Tuning a minibinder against the ribonuclease VapC

The target is VapC from Bacteroidia, a member of a ribonuclease family best known as the toxins of bacterial toxin-antitoxin systems. The site brings together its N-terminus, a short strand, parts of two helices and the neighboring loops. The binder is a helical protein of 91 residues.

Target sequence: MAQGLIIVDSCVFIKAFRKDTQARNDLKNIEGRTAYSIITQLELLIGANTKTKKEAITEIFESYYGIPVNAEISKKAVQIMQTYISGQQVLSVPDCLIAATALVTGFPLLTYNTKDFNFIRGLQLFNQKDNKKK

Starting binder: QSRFEEAFKNAKTKEELHAVFKQAIDEALAEDRKEIAKQARADAKSEILTAGFNKMQELFKKGVLTNYSKSEYTDIIFKAADEILEELEKQ

The two are predicted to dock like this:
């Protein structure tokens, strides 16, 4: 079996674009497996304040596996929000849609904000640095 | 496989592409079909989608997929994967 795809959260891409060594190494270590939600692309585009930055985001994401928000992902996102909206954790609409994408596809999620996601049952978090059990 | 490459080149409509993607994914997973059918739905779907996305990337790299956007091909793969998953769940 080929290794499965990994959904990468916005914070990882933002840090890698800003030349953060850890984020760049994390993306390098999963080369060929990088997926993203279209929501993540939208989040990056909202933050880009020039045509040049927007074009750079588009070109970078051409090499990755873009996952659209389809009907199944949409329904899952509503279910996630209904389940967790009254909890103590804040669950943003973008994070809800990203979590729904991971649950529907079965792909693990690479994020640096694990506490924003770790309460969602069934969501697999990808851990590139889980070497503490060596 | 050169057969699938020519089939993809000749597929003009989304319906034809769906059929060819489904066939290519089925063939890529043929040796693992029984094990995939035993897995939880999400795990089975992950393997099926991975096979589809890997085929799509291969074909983009070869310049074979030219008629639709990457997002449109991705949607076709989701539909093919859902059909395969339904077939496995009925067995």
């Amino acid at each position: 079996m080929a290794q499965g795809l990994i959904i990468v959260d916005s914070c990882v891409f933002i840090k890698a674009f800003r030349k953060d060594t850890q984020a760049r190494n994390d993306l390098k270590n999963i080369e060929g497996r990088t997926a993203y939600s279209i929501i993540t692309q939208l989040e990056l585009l909202i933050g880009a304040n020039t045509k040049t930055k927007k074009e750079a985001i588009t070109e970078i994401f051409e090499s990755y596996y873009g996952i659209p928000v389809n009907a199944e992902i949409s329904k899952k996102a509503v279910q996630i929000m209904q389940t967790y909206i009254s909890g103590q954790q804040v669950l943003s609409v973008p994070d809800c849609l990203i979590a729904a994408t991971a649950l529907v596809t079965g792909f693990p999620l690479l994020t640096y904000n694990t506490k924003d996601f770790n309460f969602i049952r069934g969501l697999q978090l990808f851990n590139q640095k889980d070497n503490k059990k060596k | 496989q050169s057969r699938f490459e020519e089939a993809f080149k000749n597929a003009k409509t989304k319906e034809e592409l769906h059929a060819v993607f489904k066939q290519a994914i089925d063939e890529a997973l043929a040796e693992d079909r029984k094990e995939i059918a035993k897995q939880a739905r999400a795990d089975a779907k992950s393997e099926i989608l991975t096979a589809g996305f890997n085929k799509m990337q291969e074909l983009f790299k070869k310049g074979v997929l030219t008629n639709y956007s990457k997002s449109e091909y991705t949607d076709i793969i989701f539909k093919a994967a859902d059909e395969i998953l339904e077939e496995l769940e009925k067995q």

Every structure and every effect on binding described here comes from computation, not experiment. Each candidate makes replacements in the incumbent, the best design so far, and is compared with it. Residues belong to the binder unless marked as the target's.

Does T50Y reduce predicted binding? T50, on helix 3, lightly brushes the target's Q3, G4, L5 and F107. Yes, sharply, and the binder can no longer be placed with confidence. A tyrosine ring is probably too large for a spot this close to the target's backbone.

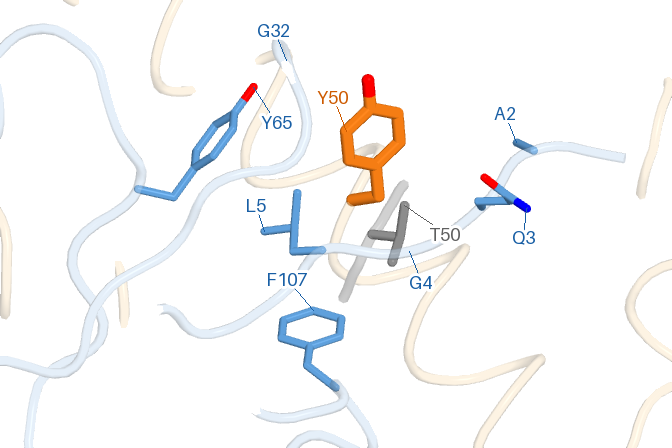
T50Y near the target's Q3, G4, L5 and F107, with the old side chain gray, the new one orange and target residues blue. Only one of the repeated predictions is pictured each time, with dashes for its possible hydrogen bonds; some don't hold up in repeat predictions, and the text doesn't count them.

In which direction does E47Q+F53L+M56L+F78K push predicted binding? E47 rests on the target's M1, and M56 grazes its Y65. F53 lies against the target's L5, Y65 and F107, and F78 against its I67 and T105. Steeply downward, with no reliable pose. Losing both aromatic rings, one to a charged lysine, is a plausible cause, though no replacement is isolated.

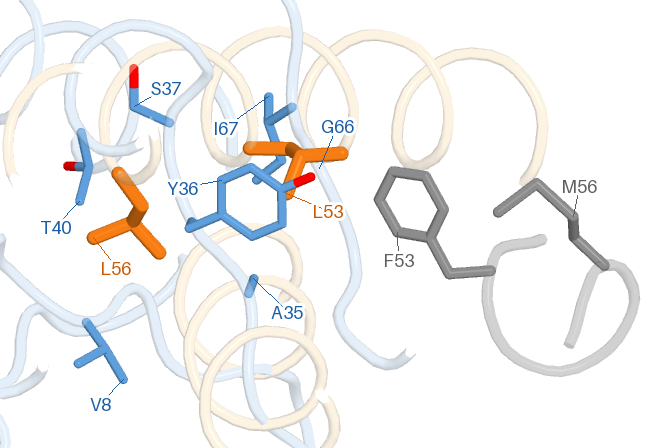
F53L and M56L, laid onto the earlier design's pose, with the target's Y36, S37, G66 and I67.

Does D32N+S46I+K70L+S71E weaken or strengthen binding? S46 makes a backbone-to-backbone hydrogen bond with the target's T105 and sits against its G106 and F107. K70 hydrogen bonds to the backbone of the target's E62 and Y64, while D32 and S71 skim its M1 and P68, respectively. Predicted binding weakens greatly, and the placement becomes uncertain. One suspect is the branched isoleucine, wedged where the two backbones meet.

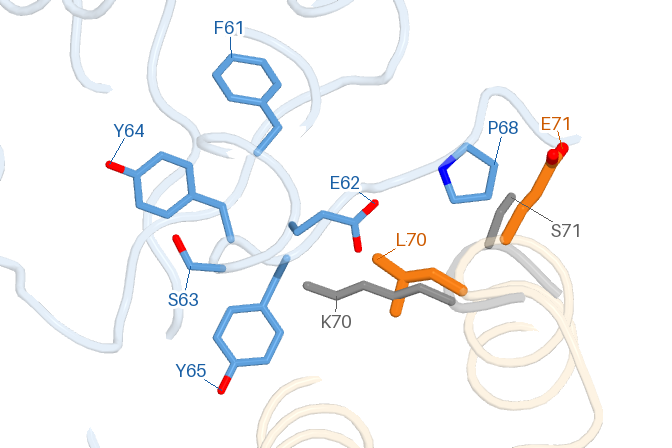
K70L and S71E, laid onto the earlier design's pose, with the target's E62, Y64, Y65 and P68.

In what direction, if any, would R41S+L49F+T74K move binding? R41 only grazes the target's E72, but L49 nestles against its T105 and F107, and T74 against its P68. Far downward, by prediction, leaving no trustworthy complex. Larger side chains at 49 and 74 may crowd those contacts, but their effects cannot be separated.

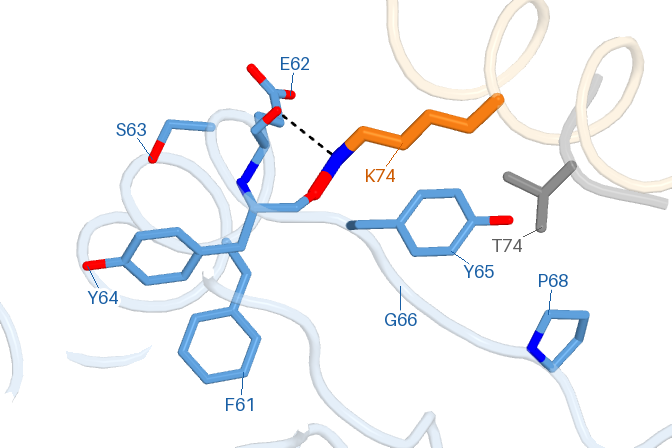
T74K beside the target's Y65, G66 and P68.

Is D43Q expected to enhance or reduce affinity? D43, on helix 3, makes only faint contact with the target's Q124. It is expected to do neither. The glutamine finds no lasting partner, which suggests that this design depends little on the position. The starting design remains the incumbent.

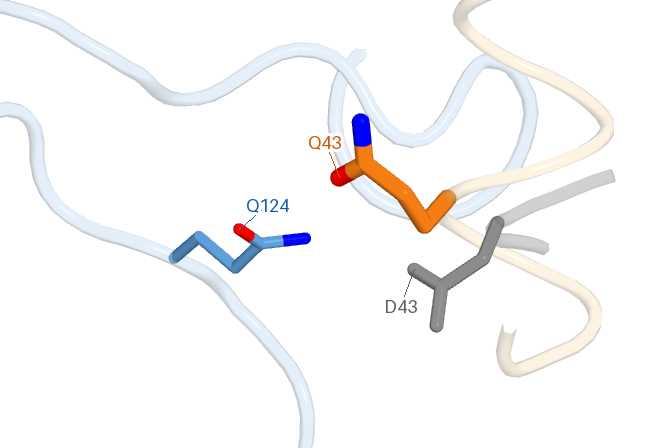
D43Q and the target's Q124.

Does Q57M reduce binding? Q57, farther along helix 3, leans on the target's Y65. No, it increases predicted binding, and this candidate becomes the incumbent. Methionine keeps the Y65 contact. Elsewhere, K45 gains a hydrogen bond to the backbone of the target's V104, and T50 settles against its G4 and bonds to its L5 backbone. A flexible, nonpolar side chain suits an aromatic neighbor, though the gain may come from the whole helix seating differently.

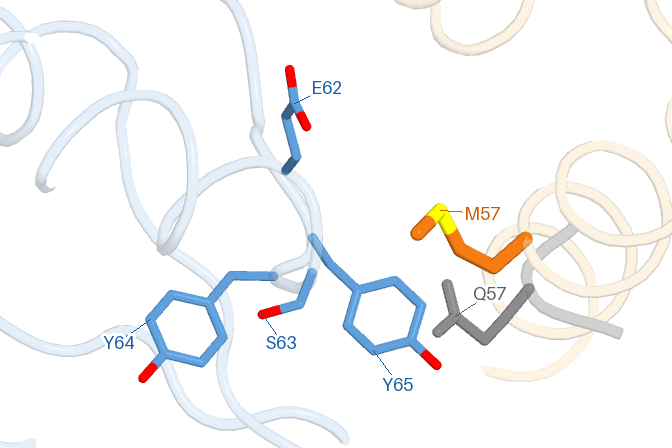
Q57M beside the target's S63, Y64 and Y65.

In which direction does A28L+D32Q+A42L+D82G push binding? A28 and D32 have no steady partners, A42 brushes the target's T105, G106 and Q124, and D82 sits near the like-charged target E72. Strongly downward in the prediction. L42 reaches the target's G106, but S46 and T50 lose their hydrogen bonds to the target's backbone. Leucine may prop the helix away, and glycine may loosen helix 4, outweighing any relief from charge repulsion.

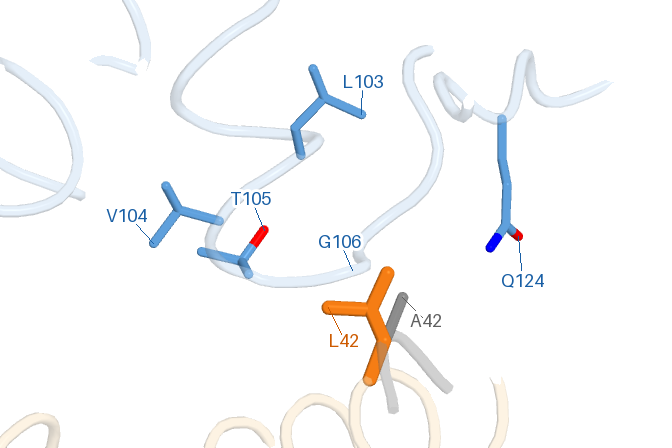
A42L among the target's L103, T105, G106 and Q124.

Does A42Q+N54H+T74E weaken or strengthen binding? A42 lightly touches the target around G106, N54 hydrogen bonds to the target's Y65, and T74 rests on its P68. It is predicted to weaken it severely, and no dependable pose emerges. With changes at three separate parts of the interface, this result alone cannot assign blame.

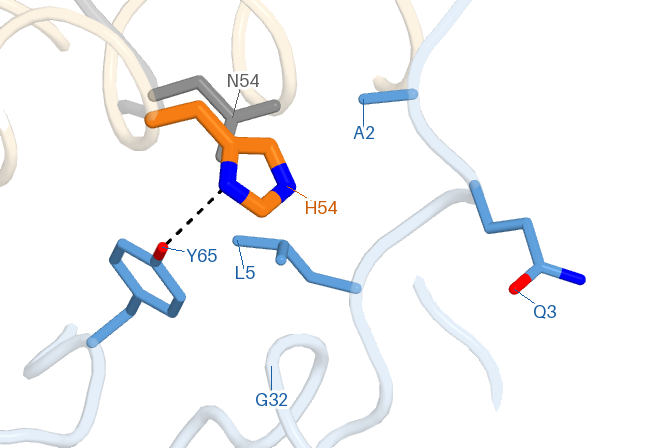
N54H near the target's Q3, L5 and Y65.

In what direction, if any, would A28S+K45R+K70F+D75N move binding? K45 forms a salt bridge with the target's E72 and both touches and hydrogen bonds to its V104. K70 skims the target's E62 and Y64, D75 skims its N70, and A28 has no partner. Predicted binding falls a long way, and the docking is unresolved. Arginine keeps the charge but may not fit lysine's niche, although the other replacements could equally be responsible.

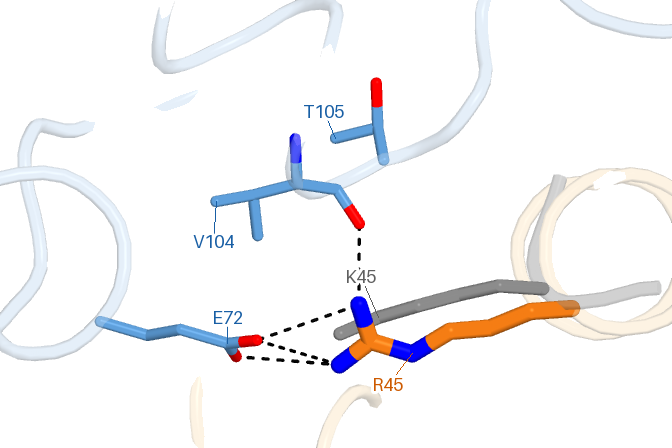
K45R with the target's E72, V104 and T105.

Is S46A+N54H+K62A expected to enhance or reduce affinity? S46 lies against the target's T105, G106 and F107, N54 bonds to its Y65, and K62 makes no stable contact. It is expected to enhance it, and all three replacements carry forward. A46 preserves serine's contacts, since the hydrogen bond there uses only backbone atoms. H54 keeps the bond to the target's Y65 and also lays its ring against that residue. The added contact and alanine's preference for helices could both contribute.

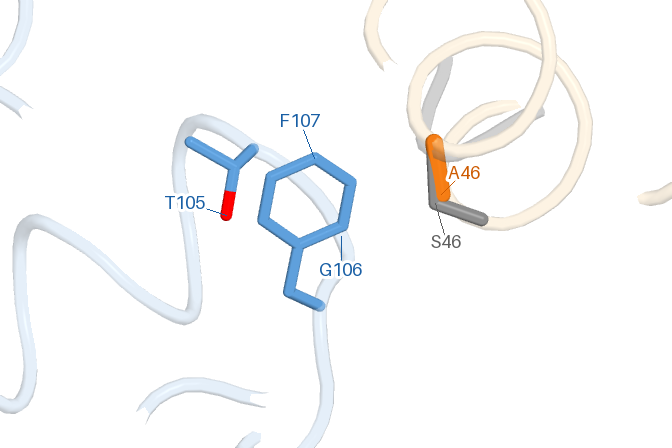
S46A against the target's T105, G106 and F107.

Does D32E+A37K+H54Y reduce binding? D32 now rests on the target's M1, A37 has no partner, and H54 holds the target's Y65. Yes, predicted binding drops heavily, with no convincing placement. Tyrosine may be too long for the space histidine occupies, but it is not tested alone.

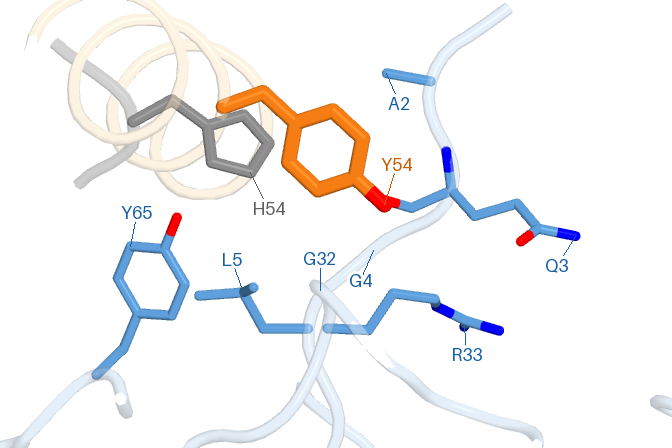
H54Y near the target's Q3, L5, G32 and Y65.

In which direction does A40S+A42Q+T50A+N67K push binding? A40 and N67 sit in loops without target partners, A42 grazes the target's T105 and G106, and T50 lies against its G4. Upward, as modelled, making this the new incumbent.

Q42 hydrogen bonds to the target's Q124 and to the backbone of its L103 and G122, while lying against its G106. Glutamine's amide can both donate and accept hydrogen bonds, which suits this polar corner. A50 only brushes the target. H54 gives up its close fit against the target's Y65, keeping that hydrogen bond, and now touches its Q3 and bonds to that residue's backbone. K45 loses its bond to the target's V104. Q42 is the likeliest contributor, though the credit is shared. With both A42Q and N54H now accepted, suspicion for their earlier joint failure shifts toward T74E.

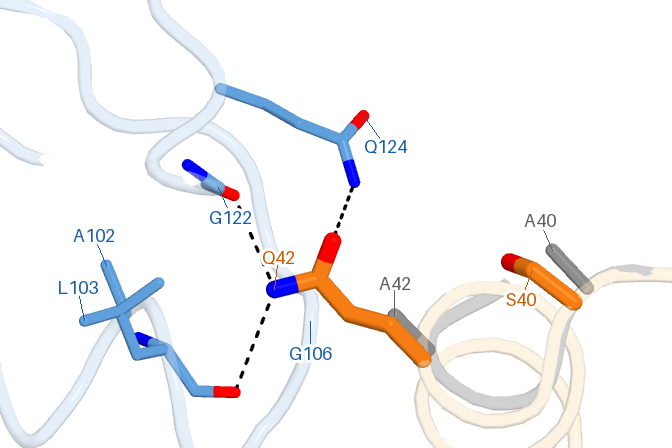
A42Q and A40S with the target's L103, G106, G122 and Q124.

Does I36L+A50S+Y73A+F78M weaken or strengthen binding? I36 and Y73 make no steady target contact, A50 skims the target's N-terminal stretch and F107, and F78 presses on its I67 and T105. Predicted binding weakens. S50 and K45 gain hydrogen bonds to the target's backbone, but M78 makes only glancing contacts, Q42 loses its bond to the target's L103, and H54 sits less snugly against its Q3. Methionine probably fills the hydrophobic patch less well than a flat ring.

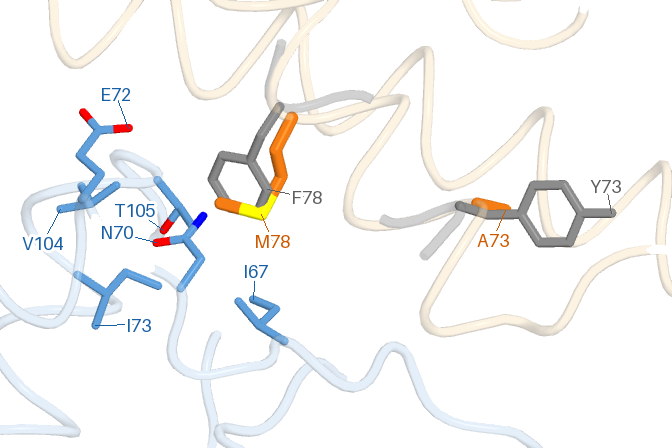
F78M and Y73A with the target's I67, N70, V104 and T105.

In what direction, if any, would K45H+F60R+T74E move binding? K45 pairs with the target's E72 and touches its V104, F60 has no partner, and T74 rests on the target's P68. Sharply downward in the prediction. H45 bonds to the backbone of the target's V104 but makes no salt bridge. E74 shifts to the target's G66, bonding to its backbone, and R60 just reaches its E62. F78 picks up the target's P68, while D43 loses a bond to its Q124. The new contacts apparently cannot make up for the old ones.

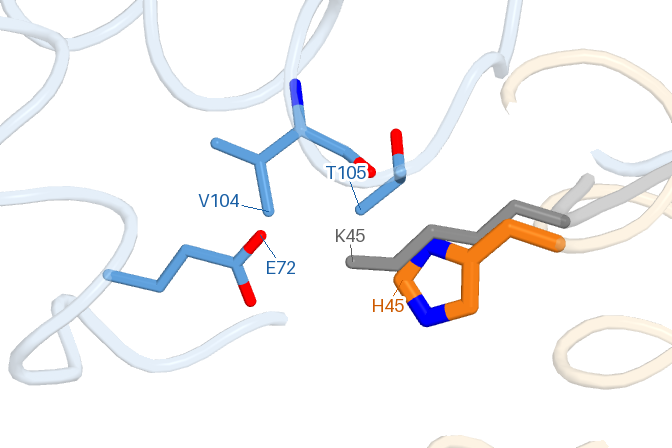
K45H beside the target's E72, V104 and T105.

Is E47K+M57Q+D75G expected to enhance or reduce affinity? E47 grazes the target's M1 and A2, M57 leans on its Y65, and D75 grazes its P68 and N70. Neither is expected, so the incumbent stays. K47 and G75 have no steady partners, while Q57 keeps the contact with the target's Y65 and bonds to its S63 backbone. Small contacts are traded elsewhere. Methionine at 57 helped earlier but seems dispensable in this combination.

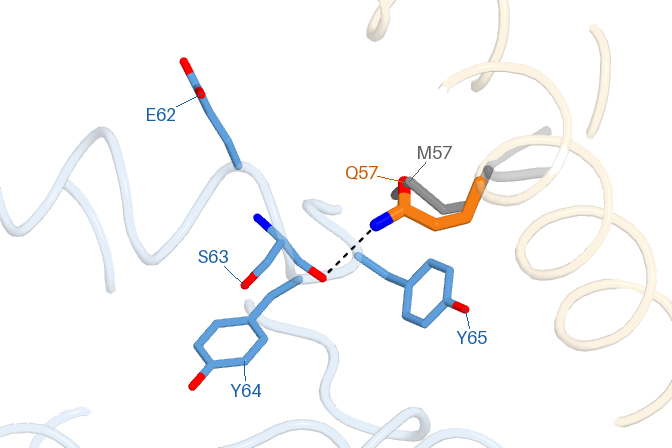
M57Q beside the target's S63, Y64 and Y65.

Does D32V+A46S+L49Y+H54L reduce binding? D32 bonds to the backbone of the target's M1, A46 and L49 sit against its T105 and F107, and H54 bonds to its Q3 and Y65. Yes, the predicted loss is large. V32, S46 and L54 lose their predecessors' hydrogen bonds, and the grip of Q42 and D43 loosens, despite some new contacts elsewhere. Y49 spreads onto the target's V104. Serine supported the backbone bond at 46 in earlier designs, so the bulkier tyrosine may be what displaces the helix.

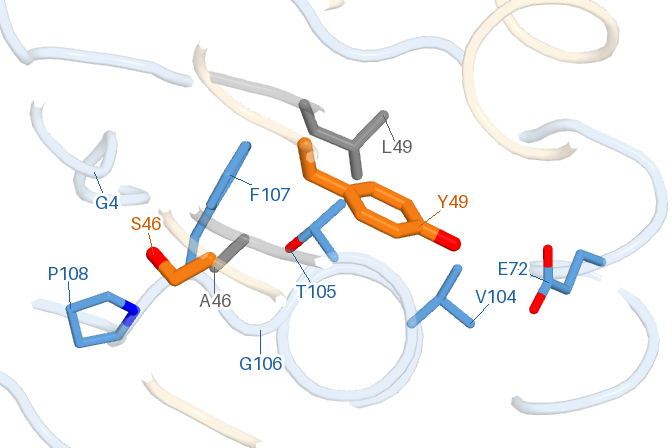
A46S and L49Y with the target's V104, T105, G106 and F107.

In which direction does T74E alone push binding? T74, on helix 4, rests on the target's P68. Downward, by prediction. Glutamate still touches that proline, so the contacts do not explain the loss. A charge beside a nonpolar ring may be costly, which would also fit the poor showing of the candidate carrying lysine here.

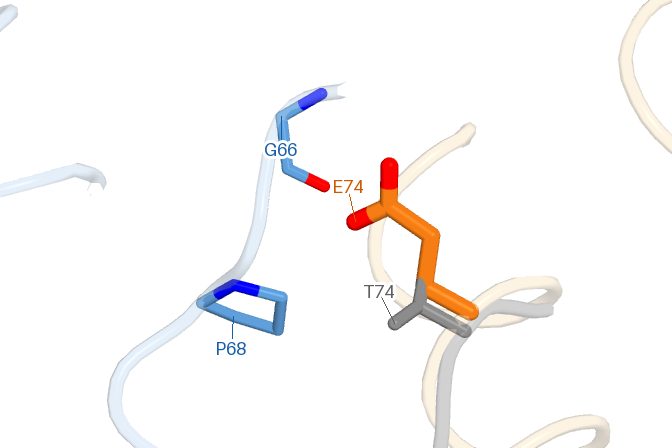
T74E beside the target's G66 and P68.

Does E86A weaken or strengthen binding? E86, on helix 4, has no lasting contact with the target. Neither; predicted binding is steady. Alanine makes no contact either, as one would expect away from the interface, and the incumbent is kept.

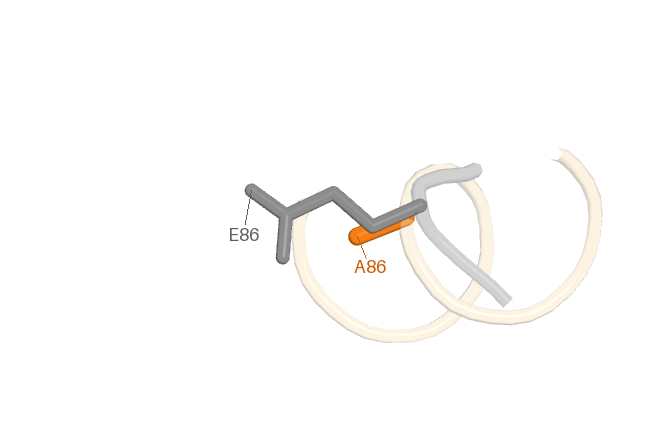
E86A, with no target residue close enough to be drawn.

In what direction, if any, would K45H alone move binding? K45 forms the salt bridge with the target's E72 and lies along its V104. Downward, as computed. Histidine bonds to the backbone of the target's V104, but the salt bridge goes, along with Q42's bond to the target's L103 and H54's close fit against its Q3. Being shorter and mostly uncharged, histidine is probably a poor stand-in for lysine. K45H and T74E each cost less alone than the candidate that combined them with F60R.

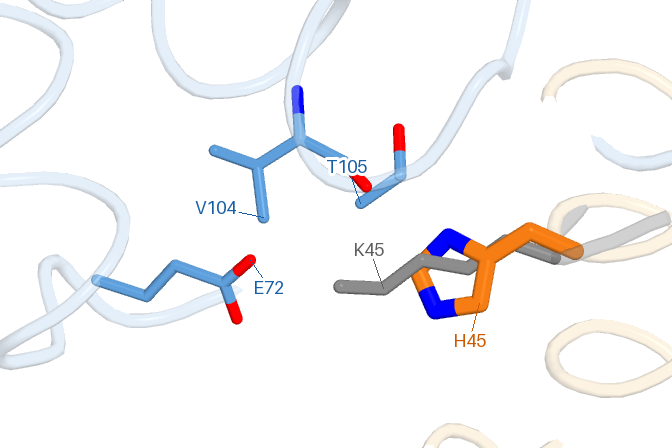
K45H with the target's E72, V104 and T105.

The best design overall carries A40S+A42Q+S46A+T50A+N54H+Q57M+K62A+N67K. Its predicted binding is far better than the starting design's, and its interface is modelled with confidence.

Final binder: QSRFEEAFKNAKTKEELHAVFKQAIDEALAEDRKEIAKQSRQDAKAEILAAGFHKMMELFKAGVLTKYSKSEYTDIIFKAADEILEELEKQ

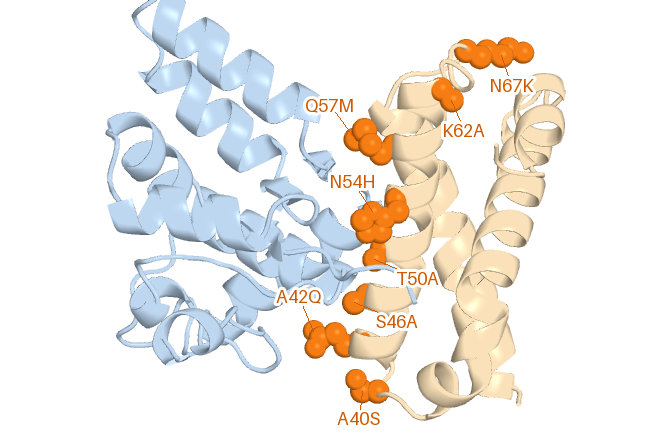
The final complex, with the target pale blue, the binder pale orange and the side chains that differ from the start shown as orange spheres.

The predictions favor a binder whose helix 3 lies close against this target. That means small residues at 46 and 50, alanine in the best design, where the helix approaches the target's T105 to F107 and its N-terminal stretch. They favor a hydrophobic core of L49, F53 and F78 over the target's L5, Y65, I67, T105 and F107, although those positions were only changed in combinations.

Around that core, the favored side chains are lysine at 45 for the target's E72, glutamine at 42 for its L103, G122 and Q124, histidine at 54 between its Q3 and Y65, and threonine at 74 against its P68. Position 57 can cover the target's Y65 with methionine or, in some settings, glutamine. D32 and D43 add hydrogen bonds at the rim, while D82 remains near the like-charged target E72, with no evidence that removing it helps.

The clearest things to avoid are tyrosine at 50, histidine at 45 and glutamate at 74, each predicted to hurt by itself. Combinations that enlarge 46 or 49, or strip the ring from 53 or 78, also fare poorly in the predictions, and a new hydrogen bond is no guarantee of a gain when it displaces an existing contact.